Nanobody mutations against a Bacteroidota anti-sigma factor antagonist

The nanobody covers a largely helical surface of its target, an anti-sigma factor antagonist from Bacteroidota, where exposed hydrophobic side chains lie among small and polar ones. All structures and binding effects here come from prediction and are best read as informed estimates, since nothing has been measured.

Target sequence: MLVIDKNNPGYVVASFPQDKQRLNVVVSDEFKKQLYKLIDDGASVVIVDFTHVDFIDSSGFGAIVATFNHARNHQVTFKLCCIASSVMNLIKITKLDQVLQIYPSLDEAIQSIS

Starting nanobody: QVQLVESGGGLVQAGGSLRLSCAASGINDDIIVLGWYRQAPGKERELVAGIFVENDVTYYADSVKGRFTISRDNAKNTVYLQMNSLKPEDTAVYYCAAIDGGDEAYSYWGQGTQVTVSS

A model of the two together, with the target as the first chain:
């Protein structure tokens, strides 16, 4: 379900190919599985680009946080970018914005490395 | 109606431990996170720890990670915060919260319990 771009020195970008993508219980296990594989295979920095995602439910947020915890346990930097304003409201009310590294754009997420 | 009642606060010496409990009632299917938050005088309310109700995935503020543990007992509708290696900067009112992730994001709060850590 994710498109993986490994052609970058020092980081990997995972993105959603379908517009109006929902991150919910139907896809959250595959999302986690794909990102865990990147982390387990030794990526240094994983950036997830949410440009095409317009909805995330509790299963999706749980998968994001589980992946963050997994990355941290493997000393892998995990960054998110391009999260829609409608999704950001829940991130702020839960205070996940104090835990997750979230950037307005892919370029800013890339520039934050180092 | 969602109602949250905290207990277990008190006065403790630095290096000590406390266990906070939150009795939750009226929890509905739209509640996605149960959490602990705290507010020291003159400061904004801040995250301590959260737990996703669907899969029990946890998250912590950096300042408490490794010292505090959030957990829940689904049978008793109770959320716990085990606080170890307490420091004076942990002094605050601790709030239990339930986050509604339905059509509109909304939060429910308890009345809070005072934790005071003396040096």

Numbering is sequential along each chain, with no antibody numbering scheme. At the start, the nanobody's CDR2 lies along the target stretch from Ser58 to Asn69, while CDR3 and part of the framework meet target Ile93, Thr94 and Lys95. CDR1 reaches both patches. Each mutant is compared with the parent, the best design so far, and mutations are always in the nanobody.

Mutant 1. With glycine in place of Asp56, predicted binding is unchanged. Neither residue makes a lasting contact with the target, so this CDR2 carboxylate appears dispensable. The starting design remains the parent.

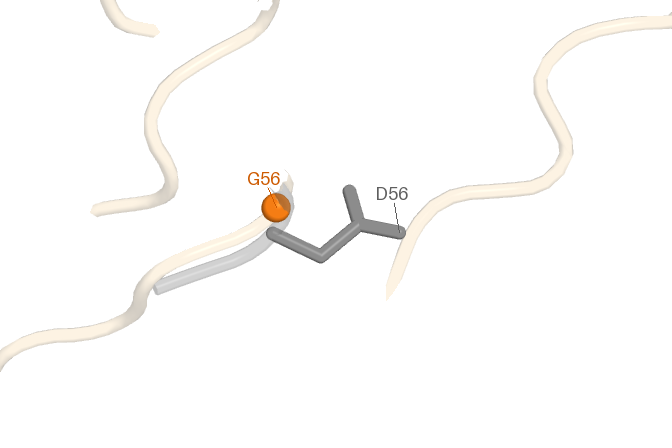
Glycine in place of Asp56, with no target residue near enough to draw; close-ups show the old side chain in gray, the new one in orange and target residues in blue. Throughout, dashed lines are the polar contacts of just the one model drawn; the text counts only contacts that most of the models share.

Mutant 2. Isoleucine in place of Phe52, together with arginine in place of Glu54, is predicted to improve binding. In CDR2, Ile52 keeps the ring's contacts with target Gly62 and Val65 but gives up Phe61. Glu54 hydrogen-bonds to target Ser58 and Ser59, whereas Arg54 bonds to Ser59 and rests against Ser58. Nanobody Asn55 now reaches target Gly62 and hydrogen-bonds to its backbone, while nanobody Ser107 loses target Ile93. Glycine leaves the helix backbone exposed, and a smaller residue at 52 may let the loop settle onto it. Neither mutation can be credited alone, and both are carried forward.

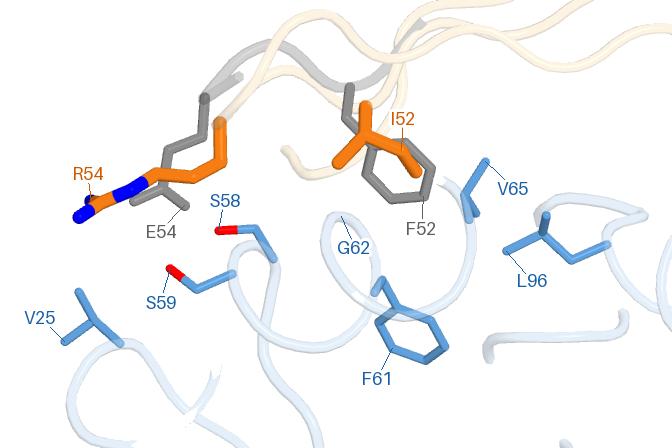
Isoleucine in place of Phe52 and arginine in place of Glu54, with target Ser58, Ser59, Phe61, Gly62 and Val65.

Mutant 3. Leucine in place of Ile99 is predicted to be severely damaging. Both isomers sit in CDR3 against target Ile93 and Thr94, so the contacts do not explain the loss. Isoleucine's branch close to the backbone may matter for the fit or for the loop's shape. Ile99 stays.

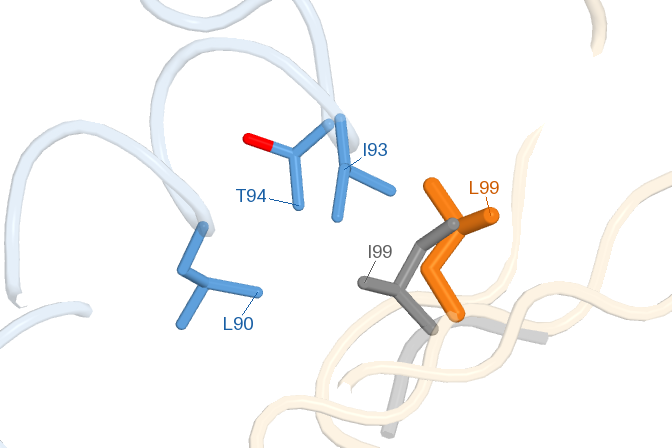
Leucine in place of Ile99, with target Leu90, Ile93 and Thr94.

Mutant 4. With leucine in place of Ile52, predicted binding is reduced. The side chain keeps target Val65 but trades Gly62 for Phe61, and nanobody Asn55 loses its hydrogen bond and packing at Gly62. New contacts from nanobody Ala105 and Ser107 to target Ile93 do not compensate. A close approach to Gly62 seems valuable, and the parent stands.

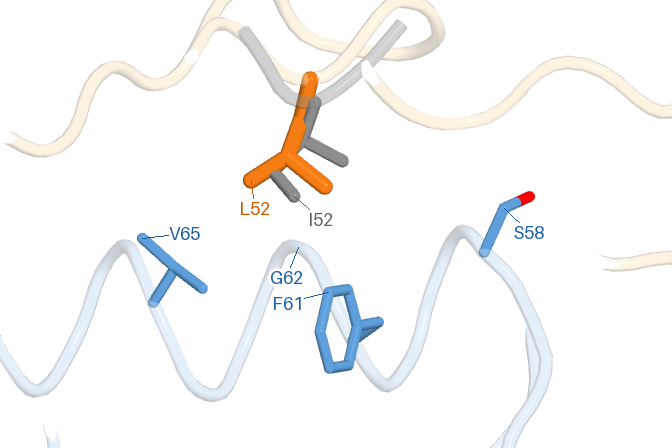
Leucine in place of Ile52, with target Ser58, Phe61, Gly62 and Val65.

Mutant 5. Tyrosine in place of Ile32 is predicted to be advantageous. This CDR1 position keeps target Ser58 and Leu90 and adds Asp57 and Phe61, although framework Leu47 loses a backbone hydrogen bond to target Gln98. Tyrosine plausibly suits this mixed site, offering a ring to the hydrophobic residues and a hydroxyl to the polar rim. This mutant becomes the parent.

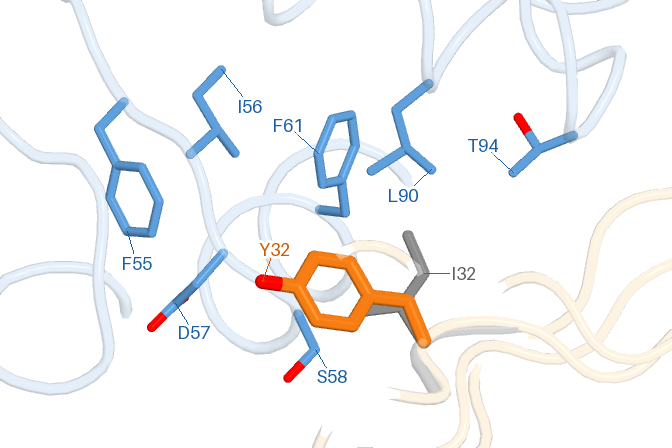
Tyrosine in place of Ile32, with target Asp57, Ser58, Phe61 and Leu90.

Mutant 6. Phenylalanine in place of Val57 and lysine in place of Tyr106 are together predicted to impair binding. Val57 in CDR2 touches target Val65 and Ala66, while the ring retains only Ala66. Position 106 in CDR3 merely grazes target Ile93 with either side chain. A poor fit of the bulky ring against the helix is the likelier cause, though it is not tested alone. Neither mutation is kept.

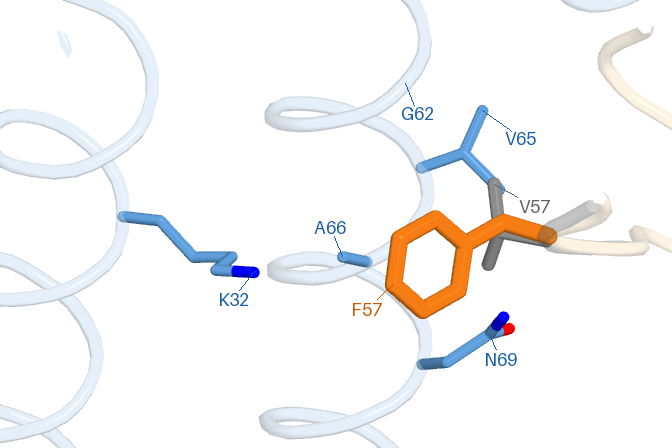
Phenylalanine in place of Val57, with target Gly62, Val65, Ala66 and Asn69.

Mutant 7. Leucine in place of Tyr32, paired with aspartate in place of Gly101, is predicted to be tolerated. Leucine loses target Asp57 but holds Ser58, Phe61 and Leu90, which may be enough. In CDR3, Gly101 only brushes target Leu90, and the aspartate adds equally faint contacts with Asp57 and Ser58. The parent is retained.

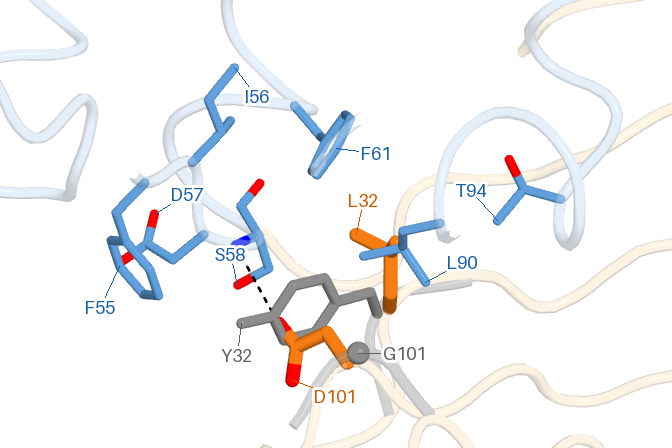
Leucine in place of Tyr32 and aspartate in place of Gly101, with target Asp57, Ser58, Phe61 and Leu90.

Mutant 8. Leucine in place of Tyr32, now with lysine in place of Gly101, leaves predicted binding unchanged. Leucine makes the same contacts as in mutant 7, and the lysine skims target Ser58 and Leu90. Nanobody Leu47 regains its bond to target Gln98, while nanobody Ala105 loses Leu90. Opposite charges at 101 give the same result, suggesting that charge matters little there. The parent stays.

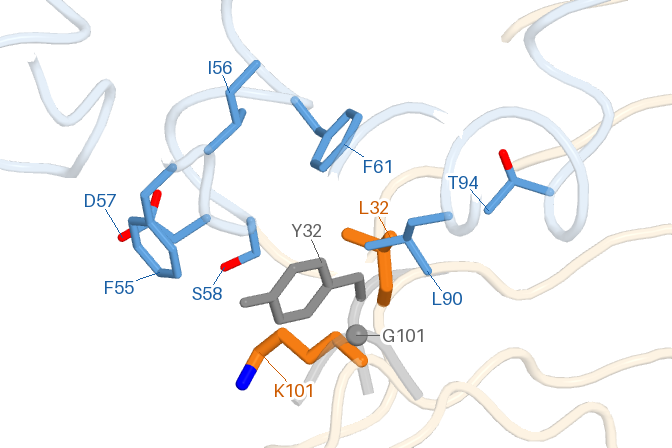
Leucine in place of Tyr32 and lysine in place of Gly101, with target Asp57, Ser58, Phe61 and Leu90.

Mutant 9. With lysine in place of Tyr106 and alanine in place of Ser107, predicted binding is improved. Both CDR3 positions make only glancing contact with target Ile93, before and after, so the contacts offer no explanation. An effect on loop conformation is possible. Both mutations enter the parent, and the presence of Lys106 here adds to the suspicion that Phe57 caused the loss in mutant 6.

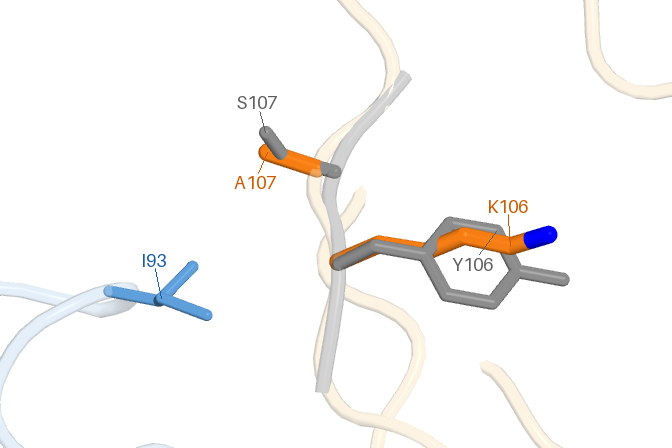
Lysine in place of Tyr106 and alanine in place of Ser107, with target Ile93.

Mutant 10. Tryptophan in place of Tyr59, combined with arginine in place of Gly101, is predicted to impair binding greatly. Tyr59 in CDR2 lies against target Val65, Leu96 and Val99 and hydrogen-bonds to the Thr94 backbone. Tryptophan loses Val99 and that bond. Arg101 now presses on target Leu90 and nanobody Ala105 reaches Asn89, but nanobody Tyr32, Leu47 and Ile52 lose target Phe61, Lys95 and Val65, respectively. Such scattered losses suggest that the added bulk shifts the whole nanobody. The pair is dropped.

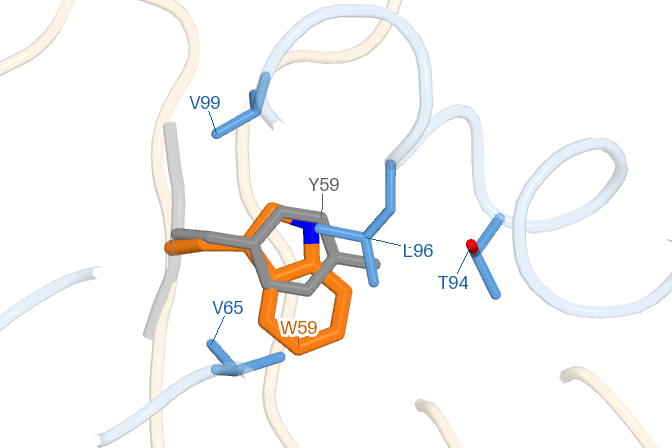
Tryptophan in place of Tyr59, with target Val65, Thr94, Leu96 and Val99.

Mutant 11. With aspartate in place of Tyr32 and tryptophan in place of Tyr59, predicted binding is sharply reduced. The short, charged aspartate keeps only target Ser58, leaving Asp57, Phe61 and Leu90, and tryptophan again loses Val99 and the Thr94 bond. Nanobody Ile52 comes away from target Gly62 and Val65, and Arg54 from Ser58, while CDR3 gains contacts at Asn89 and Ile93. Tryptophan at 59 is suspect after two large losses, but neither isolates it. The parent stands.

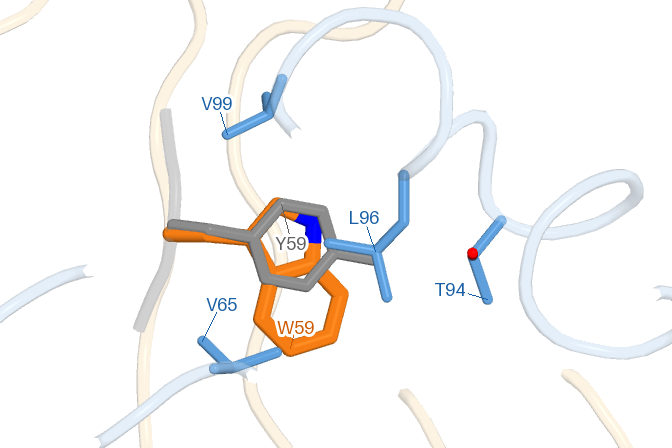
Tryptophan in place of Tyr59, with target Val65, Thr94, Leu96 and Val99.

Mutant 12. Leucine in place of Ile52 with tryptophan in place of Thr58 is predicted to be damaging. Nanobody position 58 hydrogen-bonds to target Asn69 through its backbone, so the bond survives the new side chain. Leucine again trades target Gly62 for Phe61, nanobody Asn55 loses its bond to Gly62, and Arg54 lets go of target Ser59. The resemblance to mutant 4 suggests that leucine could account for the loss. Neither mutation is adopted.

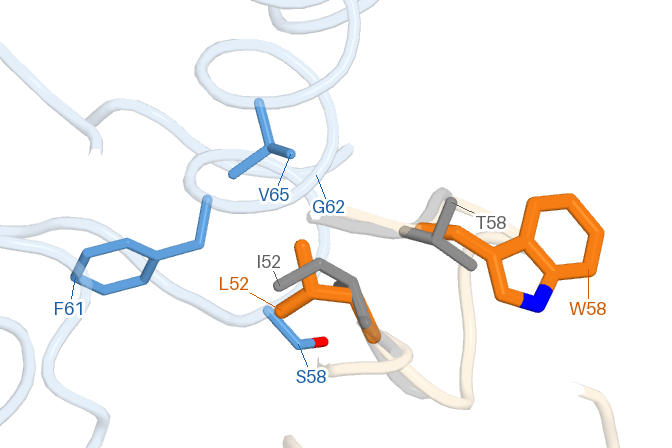
Leucine in place of Ile52 and tryptophan in place of Thr58, with target Ser58, Phe61, Gly62 and Val65.

Mutant 13. With tryptophan in place of Ile99 and serine in place of Ala107, predicted binding is greatly reduced. Tryptophan still meets target Ile93 and Thr94, but nanobody Tyr59 loses its bond to Thr94 and Ala105 leaves target Leu90. Serine loses alanine's faint touch on Ile93. Together with mutant 3, this points to a strict shape requirement at 99, although serine may contribute. The parent is kept.

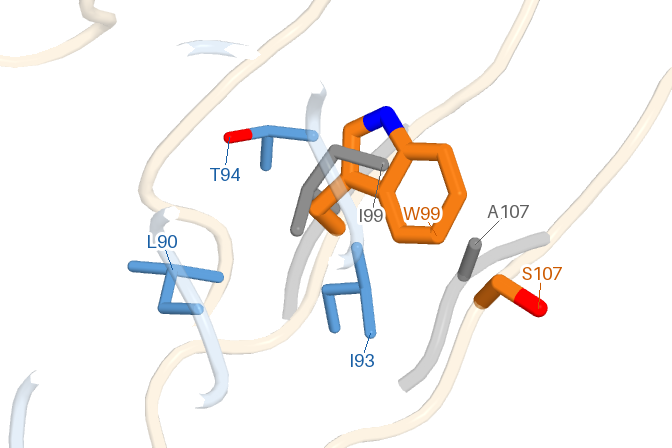
Tryptophan in place of Ile99 and serine in place of Ala107, with target Leu90, Ile93 and Thr94.

Mutant 14. Tryptophan in place of Tyr32 and glutamate in place of Tyr59 are predicted to be highly damaging together. Tryptophan keeps all of Tyr32's partners, and nanobody Ile52 gains target Phe61. Glutamate retains target Leu96 and Val99, reaches Phe68 and forms a salt bridge with Arg72, but loses Val65 and the Thr94 bond. Placing a carboxylate among hydrophobic side chains probably costs more than the salt bridge returns. Both mutations are set aside.

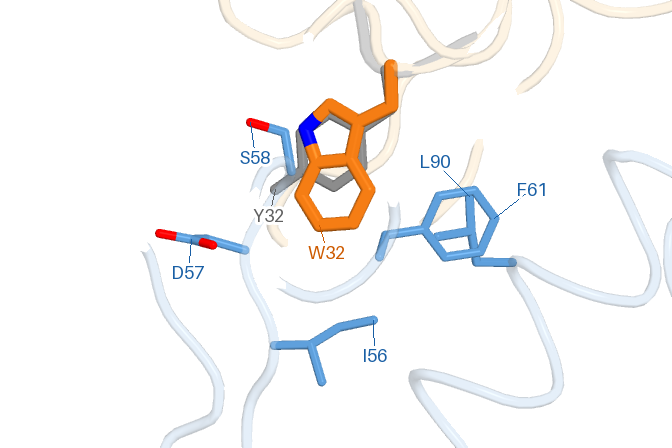
Tryptophan in place of Tyr32, with target Asp57, Ser58, Phe61 and Leu90.

Mutant 15. Phenylalanine in place of Tyr32 is predicted to impair binding. Without the hydroxyl, the ring keeps target Ser58, Phe61 and Leu90 but loses Asp57. That contact cannot be the whole explanation, because leucine also lacks it in the tolerated mutants 7 and 8. Perhaps a rigid ring needs its polar tip here, while leucine adapts more easily. Tyr32 stays.

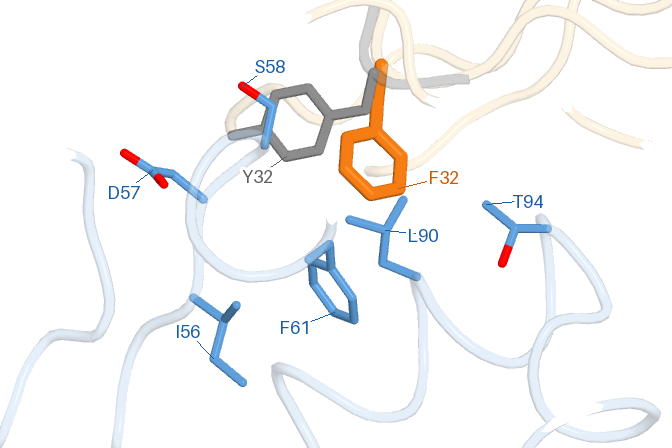
Phenylalanine in place of Tyr32, with target Asp57, Ser58, Phe61 and Leu90.

Mutant 16. With methionine in place of Ile52 and phenylalanine in place of Tyr59, predicted binding is unchanged. Flexible methionine reaches target Phe61 while keeping Val65 and, unlike leucine, Gly62. Phenylalanine holds target Val65 and Leu96 but loses Val99 and the Thr94 bond. Unless methionine masks a loss, the ring at 59 seems to matter more than its hydroxyl. The parent is retained.

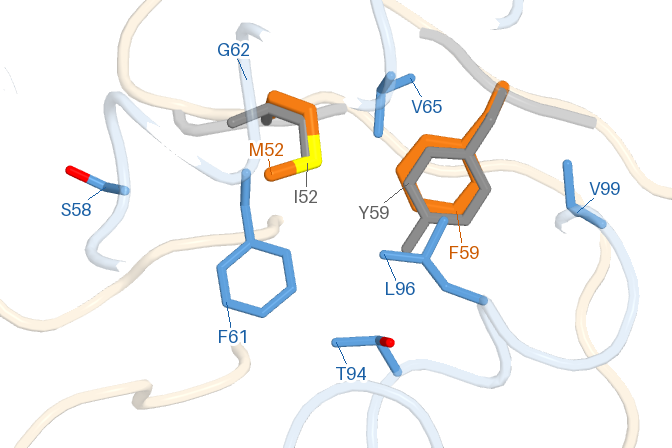
Methionine in place of Ile52 and phenylalanine in place of Tyr59, with target Phe61, Gly62, Val65, Thr94, Leu96 and Val99.

The best design overall is mutant 9, which differs from the start by Tyr32, Ile52, Arg54, Lys106 and Ala107. Its predicted binding is greatly improved over the starting design, and its interface is modelled with confidence.

Final nanobody: QVQLVESGGGLVQAGGSLRLSCAASGINDDIYVLGWYRQAPGKERELVAGIIVRNDVTYYADSVKGRFTISRDNAKNTVYLQMNSLKPEDTAVYYCAAIDGGDEAKAYWGQGTQVTVSS

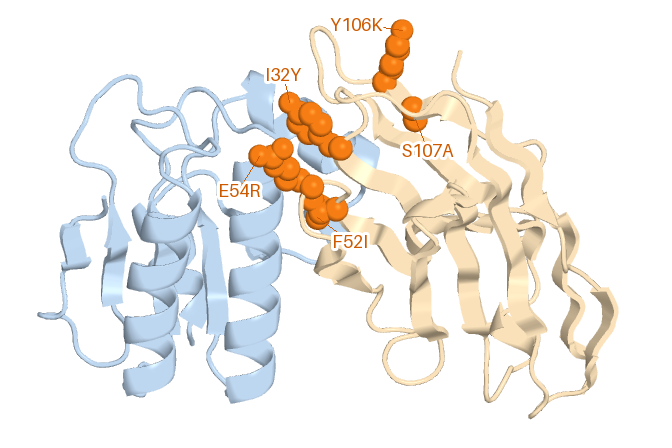
The final complex, with the target in pale blue, the nanobody in pale orange and the side chains that differ from the start as orange spheres.

The predictions favor closely fitted hydrophobic side chains with polar groups at the edges. Nanobody position 32 does best with tyrosine across target Asp57, Ser58, Phe61 and Leu90, with leucine tolerated in paired mutants. Position 52 favors isoleucine, or possibly methionine, on target Gly62 and Val65, alongside nanobody Arg54 and Asn55 bonding to target Ser59 and Gly62. Position 57 appears to suit a compact valine, position 59 a tyrosine-sized ring against target Val65 and Leu96, and position 99 isoleucine against target Ile93 and Thr94. Lys106 and Ala107 are favored as a pair, for reasons the contacts leave open.

The predictions argue against leucine at 52 or 99 and phenylalanine at 32. On the weaker evidence of paired mutations, they also disfavor large rings at 57 and 99, tryptophan at 59, and acidic side chains at 32 or 59.